Edits to a minibinder against a Companilactobacillus PTS EIIA type-2 domain-containing protein

The binder covers a surface on the PTS EIIA type-2 domain-containing protein of Companilactobacillus where a helix, bearing leucine, methionine and polar side chains, lies beside loops rich in glycine and acidic residues. The binder has 69 residues and meets this surface with two helices. Every structure here, and every gain, loss or absence of change in binding, is a computational estimate rather than a measurement.

Target sequence: MEILDLLNKNQMDFNIDAKSQIEVIRDMAQMFLKDGVITDVDKYVESVMEREKTGTTGVGEGIAIPHGKANVVKTSSIAFAKLNTPVEWDALDGKKVSMVFMLSIPGGSESKEHLRVLSLLAQSLMDDDVIDALKVAETKDDIINIFKDKEITE

Starting binder sequence: MSHKERFEARRLEFYESARKAMKDFIKKYGPLANTPEEREALYEGIYNMLEGMPLGQKALEEEAEAEAQ

A model of the two together, with the target as the first chain:
């Protein structure tokens, strides 16, 4: 399983205008709905916000990884967004969030898939070269190429 | 230093330490994870560290609140 098995251009948006954490999550859930990943935005957002109650998903460096496991999710997927205005996320480093990787996991899936998807993404985000490249990425192809290069090196 | 400033300093220190620990873990054990089972164990370690970070932040918040009272 690789990040590019879960992330595609239909699930990327470089121009999100939302001003709050829940608005960001809701706007990104609409991408999942449009692409057939989820069947119900409100139920999916509820699962994500329930997870946020146990601790921030703002992992630092301006990045958040909100995630939800719910029966309305049809397939595991990753959405990516760049935010036009940084948003408060109670992030681990105290910084506002400007890039979001949102993860969806089917409610009936084994817990190991949840663990694998999150760990795969976290491993990439602990690479400073990946972080630097994400910060200057301007196109959906730039995002694809960052993770394609990571797959080749591994 | 105000109570809020002390909390923010502790949060940043915790974040830097925890991020470094995760990077060091990946650097040390990533090259050793060559079978599917070893790769899964690597991911379990990364996951546990990742999920532990917001718990540590909450503990610092609780300590800061107790000190303010």

Each step edits the current lead, initially the starting binder.

Step 1 combines K28→Y, Q57→L and K58→E. Binder K28 has no stable contact, Q57 rests on target L92 and hydrogen-bonds to the D90 backbone, and K58 bonds to the target K53 backbone. What these edits do is reduce predicted binding. L57 still meets target L92, but both hydrogen bonds disappear, and Y28 and E58 find no lasting partner. The lost bonds may contribute, though the edits cannot be separated.

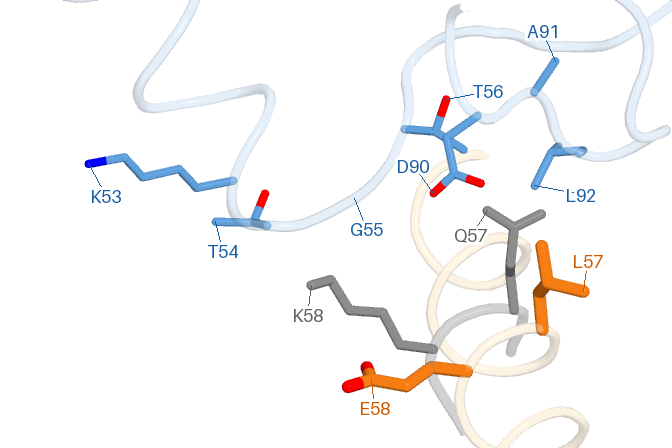
Q57→L and K58→E near target K53, D90 and L92, with old side chains gray, new ones orange and target residues blue. Only one of the repeated predictions is pictured each time, with dashes for its possible hydrogen bonds; only those that persist from model to model count as bonds in the text.

Step 2 pairs I46→T with Q57→E. Binder I46 lies against target S119 and Q123, while Q57 contacts target D90 and L92. The pair makes predicted binding much weaker. No reliable bound arrangement emerges. Plausibly, threonine offers too little nonpolar surface, or glutamate is repelled by target D90.

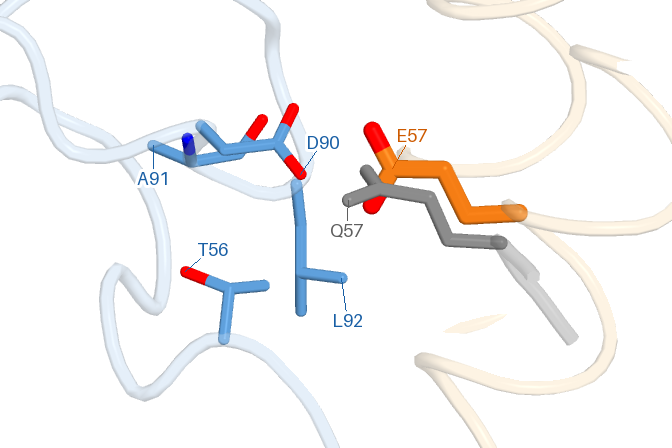
Q57→E beside target T56, D90, A91 and L92.

Step 3 is E61→K. Binder E61 sits on the second helix, near the similarly negative target D90. The expected effect on affinity is beneficial, and the edit is kept. K61 forms a salt bridge with target D90. Replacing repulsion with attraction probably explains the gain, which comes even as binder E40 releases target K112 and binder K58 releases target K53.

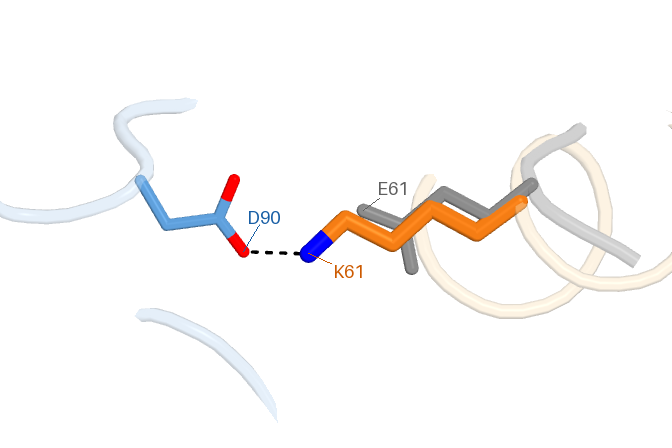
Binder E61→K beside target D90.

Step 4 introduces L50→I and P54→R. Binder L50 nestles against target I65, L118 and A122, and P54 against target G55 and T56. Their net effect is to reduce modelled binding, so the current lead stands. I50 only grazes target A122. R54 bonds to the target T56 backbone but approaches the positive target R51, which loses its salt bridge to binder E51. Poorer packing and charge repulsion are both possible causes.

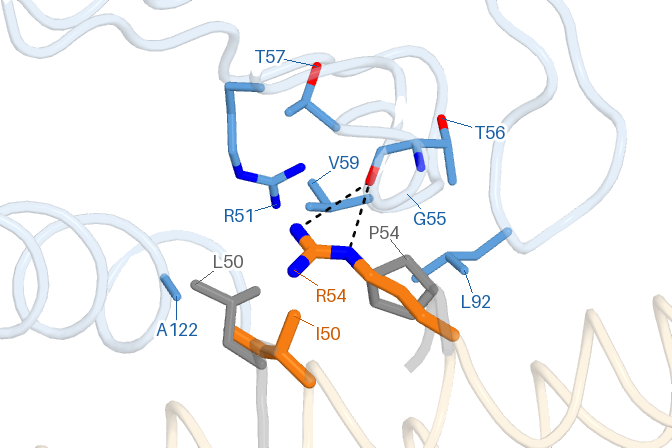
P54→R and L50→I with target R51, G55, T56 and A122.

Step 5 combines I26→W and Q57→L. Binder I26 touches target Q123 and M126, and Q57 holds the target loop at D90 and L92. The edits make computed binding far weaker. W26 retains only target Q123, while L57 loses the backbone bond and scarcely reaches target L92. Binder Y15, R19 and E40 also lose polar contacts, suggesting a disturbance across the interface.

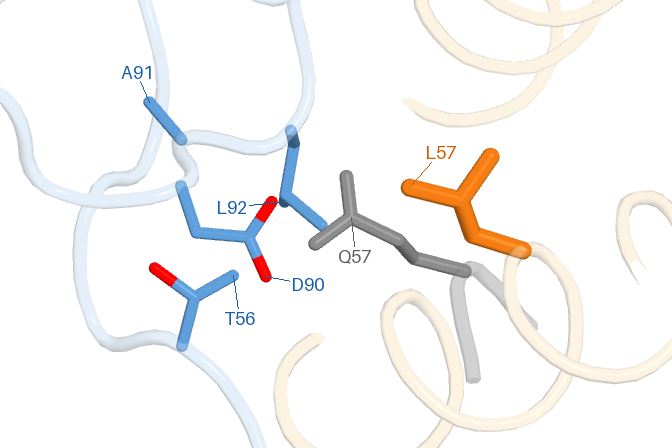
Q57→L beside target T56, D90, A91 and L92.

Step 6 is Y47→L. Binder Y47, on the second helix, lies across target H114, L115 and L118, and its backbone bonds to target S119. The predicted effect on affinity is detrimental, and tyrosine stays. L47 keeps target L115 and L118 but loses H114 and the S119 bond. The smaller side chain probably covers this helical patch less well than an aromatic ring.

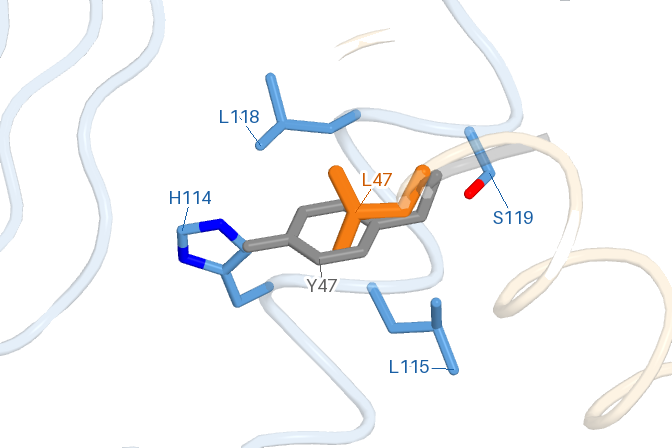
Y47→L with target H114, L115, L118 and S119.

Step 7 brings together R11→W, M22→L and K58→Y. Binder R11 forms a salt bridge with target D90, bonds to the A91 backbone and rests on L92. Binder M22 touches target M126, and K58 brushes target T54. What the combination does is sharply reduce predicted binding. The binder cannot be placed with confidence. Removing arginine from beside an acidic loop is a plausible cause, but it is not tested alone.

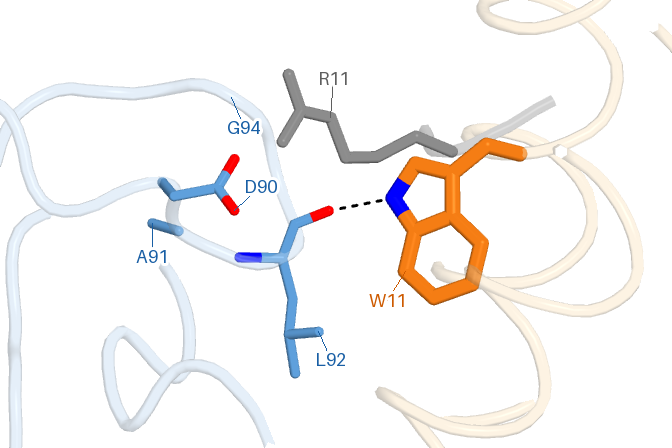
R11→W near target D90, A91, L92 and G94.

Step 8 makes the edits R19→Q, E44→D and K61→E. Binder R19 engages the target L125 backbone, M126 and D128; E44 touches target L115; and K61 pairs with target D90. Together they make modelled binding much weaker. Q19 keeps only target M126, D44 hardly reaches target L115, and binder E61 again faces a like charge. Undoing step 3 probably accounts for part of the loss, and the broken salt bridge to target D128 may add to it.

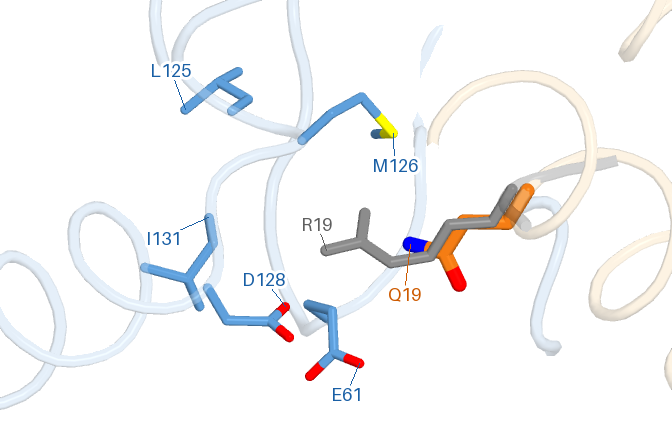
R19→Q near target E61, L125, M126 and D128.

Step 9 combines E40→W, I46→R and Y47→E on the second helix. Binder E40 pairs with target R116, I46 meets target S119 and Q123, and Y47 covers target H114, L115 and L118. The expected effect on affinity is severely detrimental. There is no dependable complex to inspect, although placing charges where uncharged side chains had packed is likely to be costly.

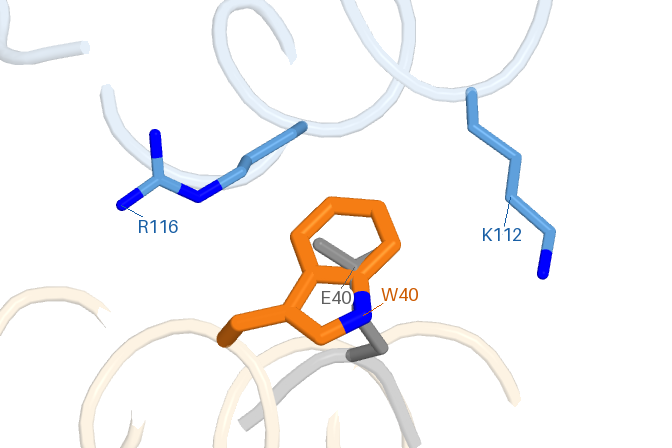
E40→W beside target K112 and R116.

Step 10 introduces E16→T and G30→K on the first helix, where neither original residue has a persistent target contact. What the pair does is boost predicted binding, and both edits join the current lead. K30 hydrogen-bonds to target Q123 and forms a salt bridge with target E154, while T16 makes no stable contact. The contacts point to lysine, but an indirect contribution from threonine cannot be excluded.

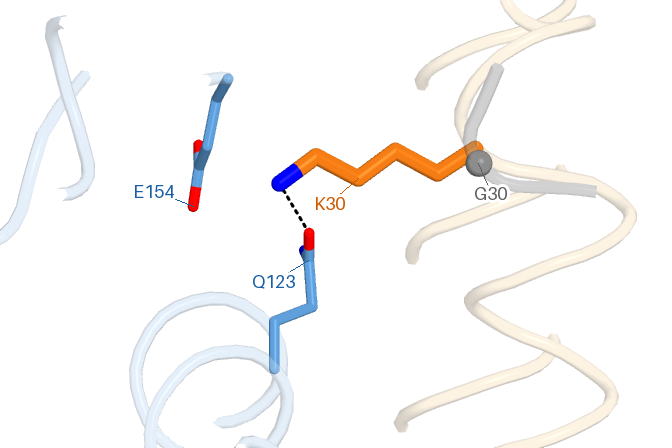
G30→K with target Q123 and E154.

Step 11 is K61→H, at the binder lysine that pairs with target D90. The edit makes computed binding essentially no different, and lysine is retained. H61 hydrogen-bonds to target D90 in place of the salt bridge. Taken with the glutamate results, this suggests that a compatible polar partner suffices here, even without a full positive charge.

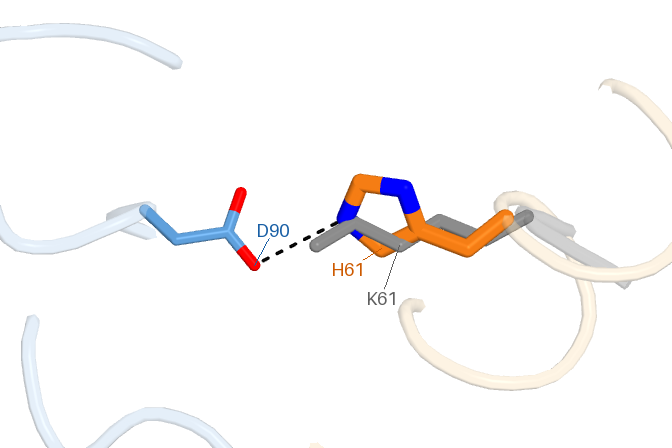
K61→H beside target D90.

Step 12 combines K30→S, L50→F and K61→E. Binder K30 engages target Q123 and E154, L50 touches target I65, L118 and A122, and K61 pairs with target D90. The predicted effect on affinity is strongly detrimental. S30 only skims target Q123, F50 exchanges target L118 for V59, and binder E61 brings negative charge back beside target D90. The lost salt bridges and renewed repulsion could explain the result, leaving the effect of phenylalanine unresolved.

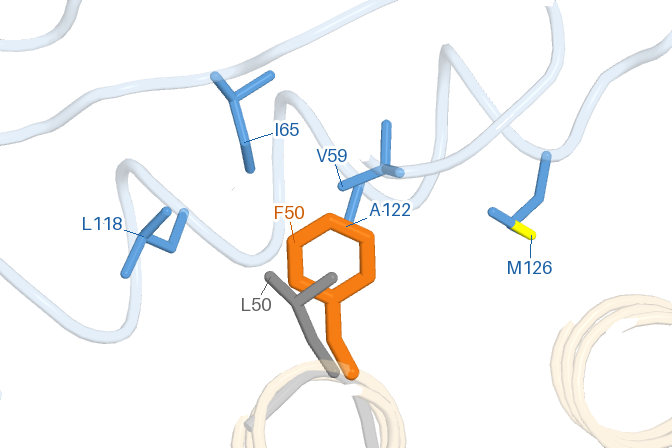
L50→F among target V59, I65, L118 and A122.

Step 13 makes the edits K30→H, Y47→F and P54→M. Binder K30 reaches target Q123 and E154, Y47 covers target H114, L115 and L118, and P54 meets target G55 and T56. Their overall effect is to reduce modelled binding. F47 preserves the ring's contacts. H30 bonds to the target T153 backbone but lacks the salt bridge, M54 makes only glancing contacts, and binder L50 loses its packing. These losses seem likelier causes than the missing tyrosine hydroxyl.

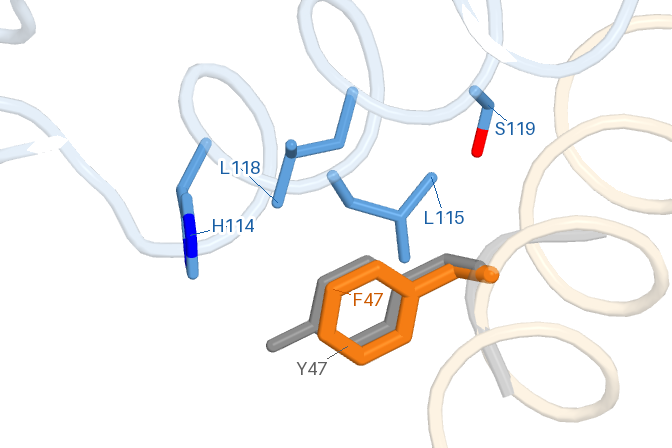
Y47→F with target H114, L115, L118 and S119.

Step 14 combines Y43→L, P54→I and Q57→H. Binder Y43 lies on target R116 and S119, P54 on target G55 and T56, and Q57 contacts target L92 and the D90 backbone. The edits make predicted binding stronger, and all are carried forward. L43 adds target L120, and I54 keeps target G55. H57 fits against target T56, D90 and L92 and bonds to the backbones of D90 and A91. The added packing and hydrogen bonding may outweigh the salt bridges lost by binder R11 and K30, though no single edit can take the credit.

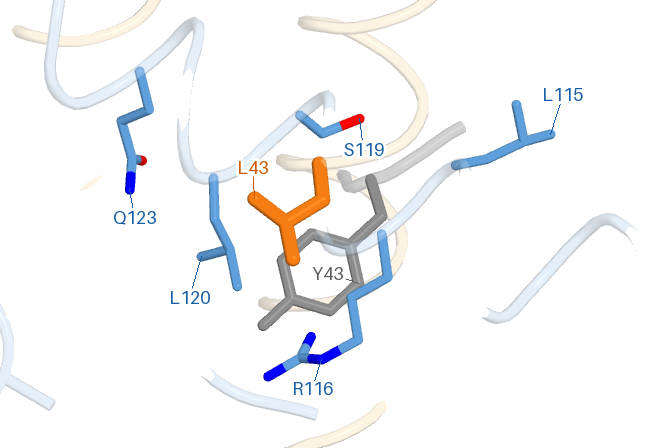
Y43→L near target R116, S119 and L120.

Step 15 pairs Y15→H with K23→Y. Binder Y15 rests on target G60, L92 and D93 and hydrogen-bonds to target E61. Binder K23 touches target M126 and forms a salt bridge with D128. The computed effect on affinity is highly detrimental. H15 loses target G60 and E61, and Y23 retains only a faint contact with target M126. Histidine's shorter reach, the lost positive charge, or both may be responsible.

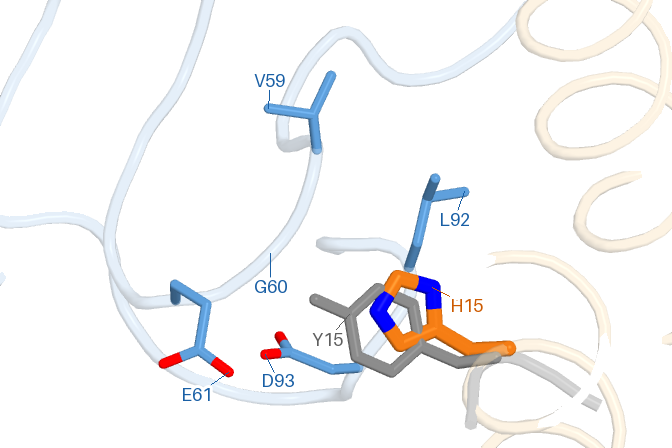
Y15→H with target G60, E61, L92 and D93.

Step 16 is L43→H. Binder L43 lies against target R116, S119 and L120. What this edit does, in essence, is leave predicted binding as it was, so leucine remains. H43 touches the same residues and hydrogen-bonds to target S119, suggesting that the position tolerates some polarity when packing is preserved.

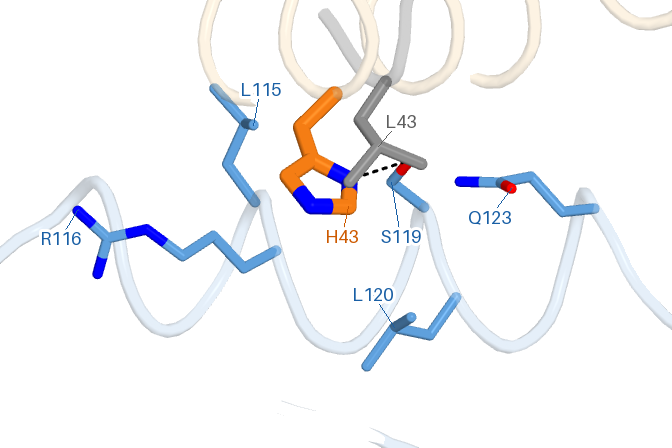
L43→H near target R116, S119 and L120.

The best design overall comes from step 14. It carries E16→T, G30→K, Y43→L, P54→I, Q57→H and E61→K, has a confidently modelled interface, and is predicted to bind far better than the starting binder.

Final binder sequence: MSHKERFEARRLEFYTSARKAMKDFIKKYKPLANTPEEREALLEGIYNMLEGMILGHKALKEEAEAEAQ

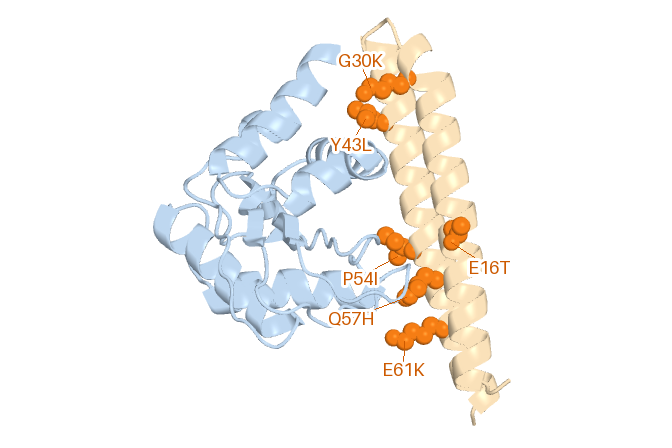
The final complex, with the target pale blue, the binder pale orange and side chains that differ from the start as orange spheres.

At the target's acidic loops, the predictions favor hydrogen-bond donors and compatible charge. The clearest case is lysine or histidine at binder position 61, facing target D90. Histidine or glutamine at binder position 57 bonds to that loop's backbone, while binder R11 and Y15 cover target L92, with Y15 also reaching target E61. Long, positive side chains at binder positions 19 and 23 suit target M126 and D128.

Along the target helix, the predictions favor tyrosine over leucine at binder position 47 and accept leucine or histidine at 43. The best design also keeps nonpolar M22, I26 and I46 against target S119, Q123 and M126, with binder K30 beside target Q123 and binder E40 opposite target R116. The predictions disfavor acidic residues near target D90 and, on the less certain evidence of combined edits, leucine at binder position 57, polar or charged replacements at 46, arginine at 54, and the loss of the salt bridges to target D128.